Client: The target is DNA protection during starvation protein 1, from Bacillota: MKMYKVAFSLPYYGKLEEVCMVKNQQLVNFLNQLLSNQFVLYVKLHRYHWFIQGSNFLTLHQQFENMYLKVAHDIDEIAERILMIDGKPLATMVKYLKESTLEEANADDEEQEIMQQLLQDLLQIIMEIKTQGLPKAVELNDSPTEDLLIDIQGAFEKYTWMLRAYLKQ

The starting minibinder is: MTVKEAFEEVAEEYGDEFSDEVIEALREFVEENEDELDAIDEPYDVMDELFNVPAENREQVKGLRRLMRKLVKRLLQ

Backbone model:
Amino acid sequence: MKMYKVAFSLPYYGKLEEVCMVKNQQLVNFLNQLLSNQFVLYVKLHRYHWFIQGSNFLTLHQQFENMYLKVAHDIDEIAERILMIDGKPLATMVKYLKESTLEEANADDEEQEIMQQLLQDLLQIIMEIKTQGLPKAVELNDSPTEDLLIDIQGAFEKYTWMLRAYLKQ
Amino acid sequence: MTVKEAFEEVAEEYGDEFSDEVIEALREFVEENEDELDAIDEPYDVMDELFNVPAENREQVKGLRRLMRKLVKRLLQ
């Protein structure tokens, strides 16, 4: 349903548009933080994929690849969603590092430390989606952004479930 | 070893690597939630509760996550 009938009645609509523009920018800012985290995570997952060693190599090598392929897909989805809601996606490595809440990986991490770091990163992203992203999207009635965020959250929750099972051995 | 005991060992050994704000935020949380944290059997499940420690900016988030990892690693020893 179009909002035009409501727009004709009161100066109140000028105030409403101003609030929606501010909240739209807050959602864009969140999506750019998420995009930045995805790029940092993408690099970290490649590093883990290349350098993982030990008896679990074949399984973990494949799992890290599966994860970064999902992340690459989500990167494109997030950046394009930002464009669709009239935002500008961040598009330089310097800006990704500045806006990310994740740290880059260390060269000398052992398998168990890698899994702990990955678990923390996934939990951080899940928490930010749940507490920052989804409320902003819901407030704007932006169902396509809600769907995107729920999809990413669900995939990452599946990864954390698997990582916890691995770490409890 | 209790979570509080592990935290004090980590703070003594690694405290210079972290800002006072990060150390004190985690110390306060551990002390306020001592019983809840000690009831958790699995050190990696302690990590979930530690995500409730407040942070004011991205640098504090990163510092807290590093400190949390050292704490969980100590609990695993």

Consultant: All structures and effects on binding here are computed, and none is measured.

Client: The first mutant swaps binder arginine 65 to glutamate. The arginine hydrogen-bonds to target Gln124 and, through its backbone, Gln120. What happens?

Consultant: The modelled interaction gets much weaker. The binder has no reliable placement, so contacts cannot explain it, though a negative charge may suit this acidic surface poorly.

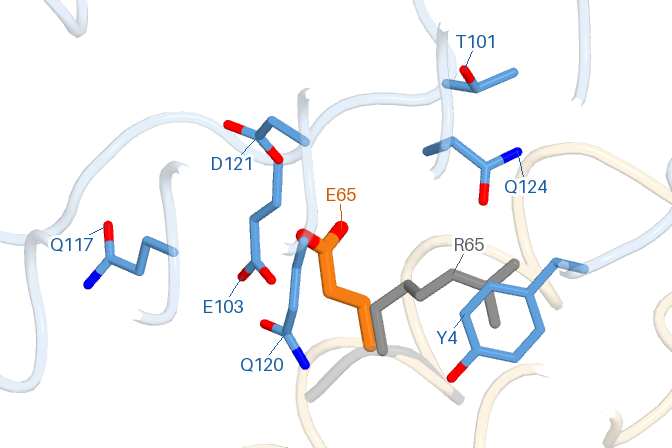
Arginine 65 to glutamate, with the old side chain gray, the new one orange, and target residues including Gln120 and Gln124 blue. Each close-up shows one of several predicted models, with close polar atoms joined by dashes; only those that persist from model to model count as bonds in the text.

Client: What about binder lysine 62 to histidine? The lysine rests against target Thr101 and Glu103.

Consultant: That is a predicted loss. The binding arrangement becomes uncertain; perhaps a flexible, positive side chain fits better beside that glutamate.

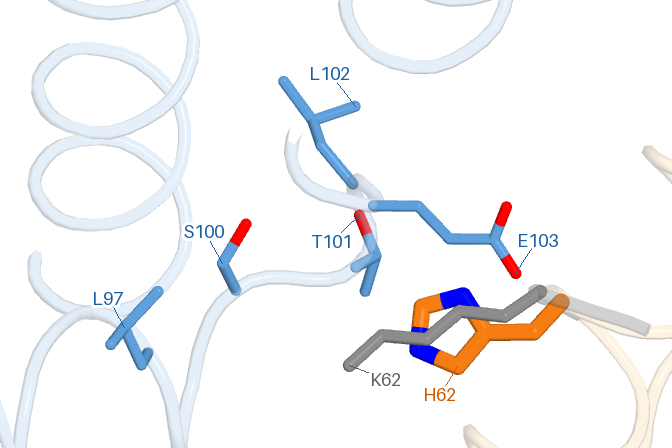
Lysine 62 to histidine, near target Thr101 and Glu103.

Client: Binder lysine 73 to serine replaces a residue salt-bridged to target Glu113. How does it fare?

Consultant: It is a better predicted binder and becomes the baseline. Ser73 hydrogen-bonds to target Gln120, and the binder shifts, bringing its Tyr44 against target Leu119, Gln120 and Leu123. That packing may outweigh the salt bridges lost here and at binder Asp48.

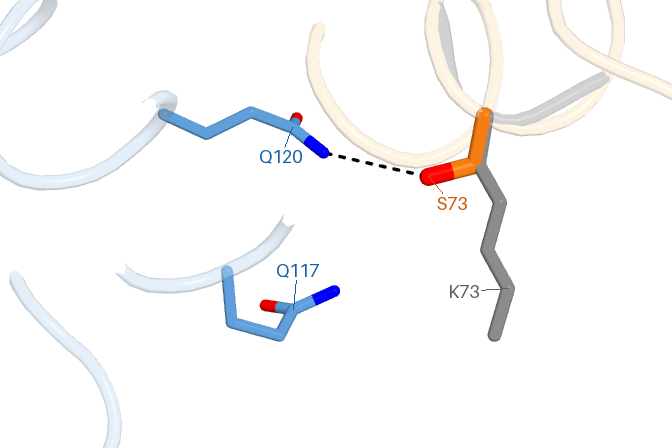
Lysine 73 to serine, near target Gln117 and Gln120, with the old binder overlaid on the new pose.

Client: And binder tyrosine 44 to tryptophan? On helix 3, the tyrosine sits against target Leu119, Gln120, Leu123 and Leu167.

Consultant: The predicted loss is large. The binder moves, and tryptophan only grazes target Gln116, Leu119 and Arg164. Its double ring is probably too bulky for this hydrophobic patch.

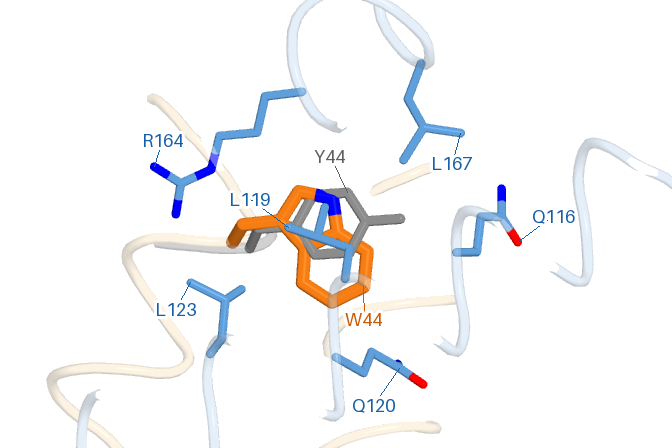
Tyrosine 44 to tryptophan, near target Leu119, Leu123 and Leu167.

Client: Take binder arginine 65 to alanine. In this baseline, the arginine touches target Gln124 and pairs with Glu128.

Consultant: This mutant is far inferior by the score. No dependable pose emerges, but a methyl group may be too small to maintain the packing.

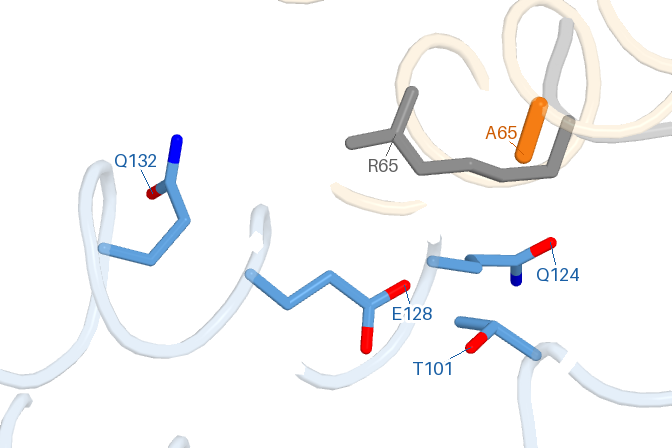
Arginine 65 to alanine, near target Gln124 and Glu128.

Client: What about arginine 65 to histidine, with those same contacts at stake?

Consultant: The modelled interaction is about as strong, and the baseline stays. Histidine lies against target Glu128 and hydrogen-bonds to it, suggesting that the salt bridge is replaceable.

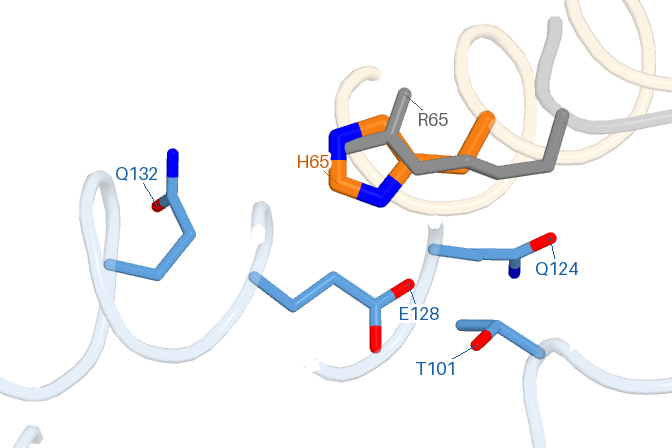
Arginine 65 to histidine, near target Gln124 and Glu128.

Client: In a binder loop, glutamate 42 to tyrosine changes a residue that just brushes target Arg164. What follows?

Consultant: It makes a poorer predicted binder. Tyrosine hydrogen-bonds to the backbone of target Leu167 and Lys168, but the pose changes and binder Tyr44 leaves target Gln120 and Leu123. The new bonds seem to cost more valuable packing.

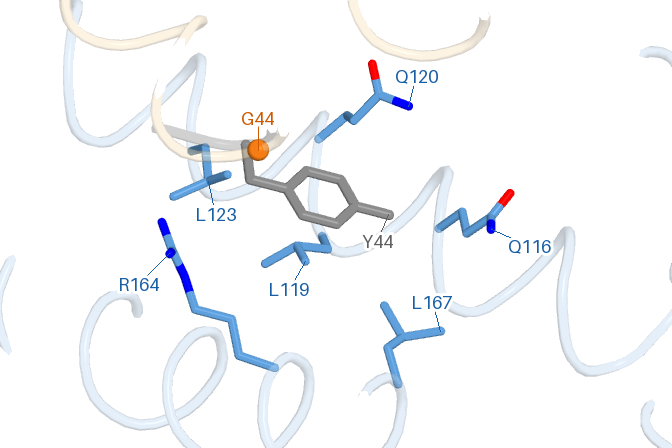
Glutamate 42 is unchanged in this separate mutant, tyrosine 44 to glycine, overlaid on the earlier pose near target Leu119 and Leu123.

Client: That tyrosine 44 to glycine mutant precedes the loop swap in the series. It removes the binder ring lying on the target's leucines and Gln120. How does it compare with the baseline?

Consultant: The modelled interaction gets far weaker, with no trustworthy placement. Glycine offers no side chain for packing and may also loosen the helix. Neither this swap nor the subsequent glutamate 42 to tyrosine is carried forward.

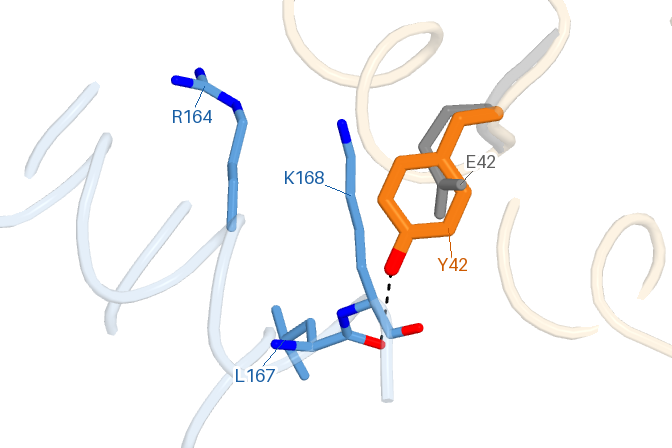
Glutamate 42 to tyrosine, near target Leu167 and Lys168, with the old binder overlaid on the new pose.

Client: How about binder aspartate 48 to glutamate, on helix 3? The aspartate touches target Met127.

Consultant: That brings a predicted gain and is kept. Glutamate retains the contact and forms a salt bridge with target Arg164. Its extra methylene probably lets it reach both.

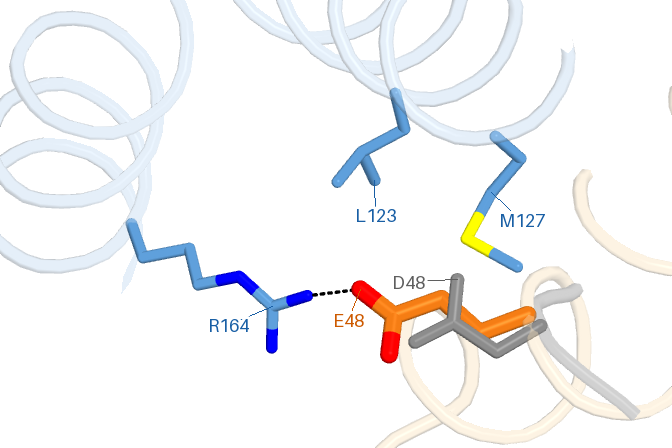
Aspartate 48 to glutamate, near target Met127 and Arg164.

Client: And binder valine 61 to tyrosine, on helix 4? The valine scarcely reaches target Gln132.

Consultant: The modelled interaction gets stronger, giving a new baseline. Tyrosine packs against target Thr101 and Glu128 and hydrogen-bonds to Glu128 and Gln132. It likely fills unused space, although binder Arg65 loses its salt bridge.

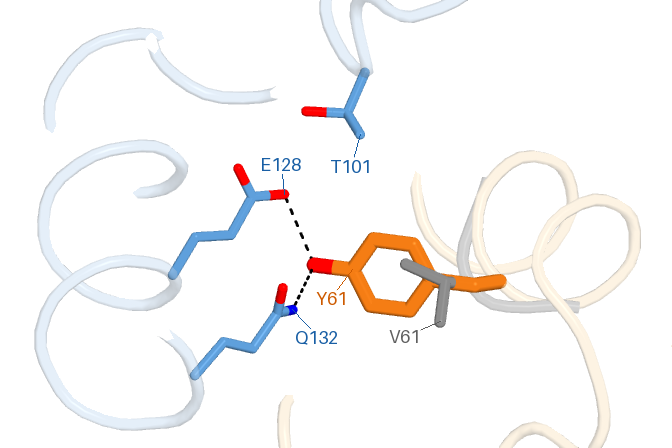
Valine 61 to tyrosine, near target Thr101, Glu128 and Gln132.

Client: What does binder glutamate 42 to aspartate do? The glutamate now has no consistent target contact.

Consultant: Predicted binding hardly changes, so glutamate stays. Aspartate pairs with target Arg164, but an exposed salt bridge may add little.

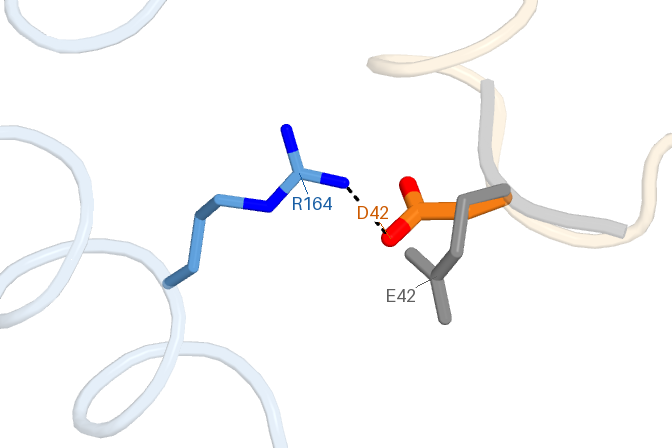
Glutamate 42 to aspartate, near target Arg164.

Client: Consider binder arginine 65 to valine. The arginine now just leans on target Gln124.

Consultant: Valine is superior by the score and joins the baseline. It keeps that contact while some hydrogen bonds elsewhere disappear, so the contacts do not explain the gain. Possibly, with binder Tyr61 engaging target Glu128, a compact side chain larger than alanine suffices.

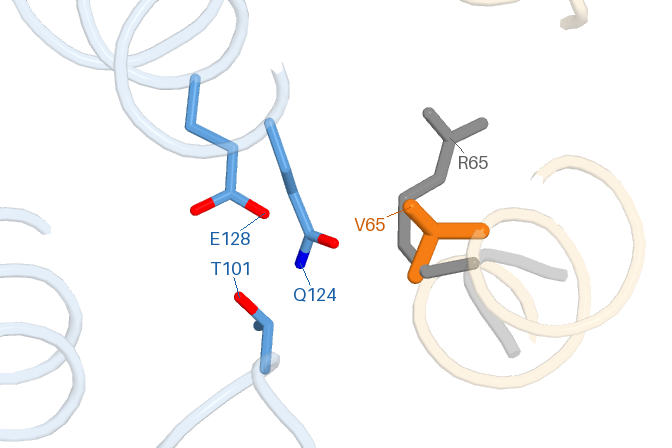
Arginine 65 to valine, near target Gln124 and Glu128.

Client: What of binder tyrosine 61 to histidine? The tyrosine touches target Thr101 and hydrogen-bonds to Glu128.

Consultant: They are roughly level by the score, and tyrosine remains. Histidine hydrogen-bonds to target Glu128 and Gln132, so another polar ring apparently serves.

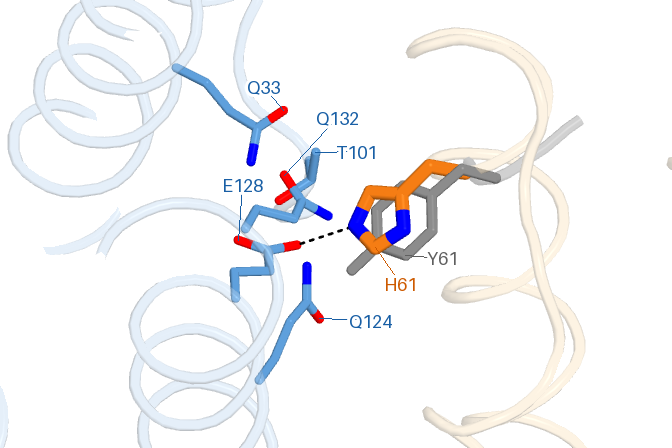
Tyrosine 61 to histidine, near target Glu128 and Gln132.

Client: And tyrosine 61 to lysine, starting from the same contacts?

Consultant: That is a much poorer predicted binder, which cannot be placed with confidence. A charge complementary to target Glu128 seems no substitute for a ring that both packs and hydrogen-bonds.

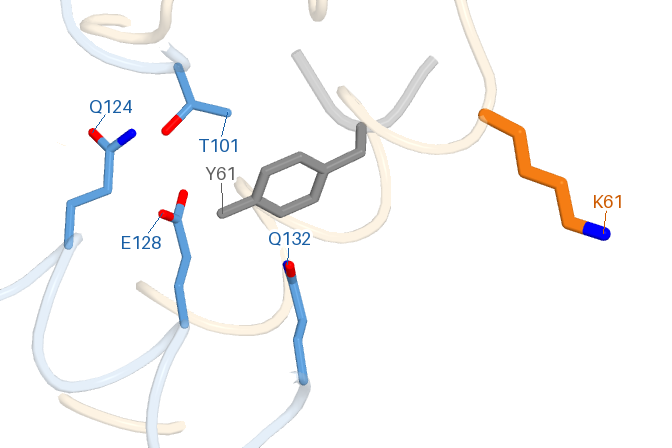
Tyrosine 61 to lysine, overlaid on the earlier pose near target Thr101 and Glu128.

Client: How does binder arginine 66 to lysine compare? The arginine rests on target Glu103 in a salt bridge.

Consultant: The modelled interaction is essentially unchanged, and arginine stays. Lysine makes the same contacts, suggesting that either positive residue will do.

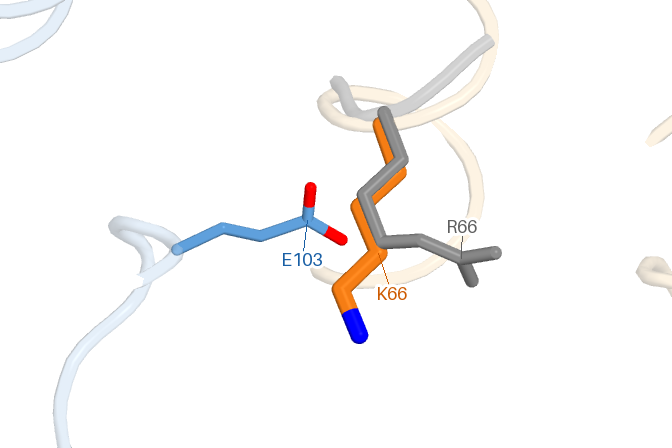
Arginine 66 to lysine, near target Glu103.

Client: Which design ranks highest overall?

Consultant: The one carrying Glu48, Tyr61, Val65 and Ser73, a far better predicted binder than the start: MTVKEAFEEVAEEYGDEFSDEVIEALREFVEENEDELDAIDEPYDVMEELFNVPAENREQYKGLVRLMRKLVSRLLQ

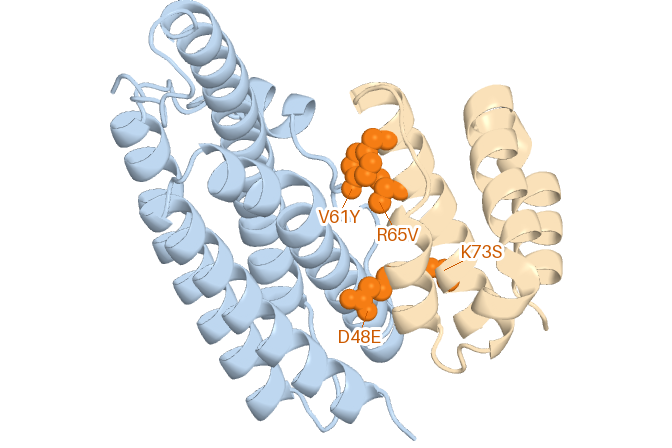
The final complex, with the target pale blue, the binder pale orange, and side chains that differ from the start as orange spheres.

Client: What does this target want from a binder?

Consultant: The predictions favor an interface carried by binder helices 3 and 4. On helix 3, they favor tyrosine at 44 against target Leu119, Leu123 and Leu167, and glutamate at 48 against target Met127. Binder Met47 and Phe51 extend the packing, and in the final design binder Asp45 supplies the salt bridge to target Arg164, though no swap tests these residues.

On helix 4, they favor a hydrogen-bonding ring at 61 facing target Glu128, valine at 65 alongside that ring, lysine over histidine at 62, serine over lysine at 73, and either arginine or lysine at 66 facing target Glu103. Binder Arg58 and Arg69, also untested, pair with target Glu99 and Asp121 respectively.

They disfavor glycine or tryptophan at binder position 44, lysine at 61, alanine or glutamate at 65, and tyrosine at 42, whose added hydrogen bonds come with reduced packing on the target's leucine patch.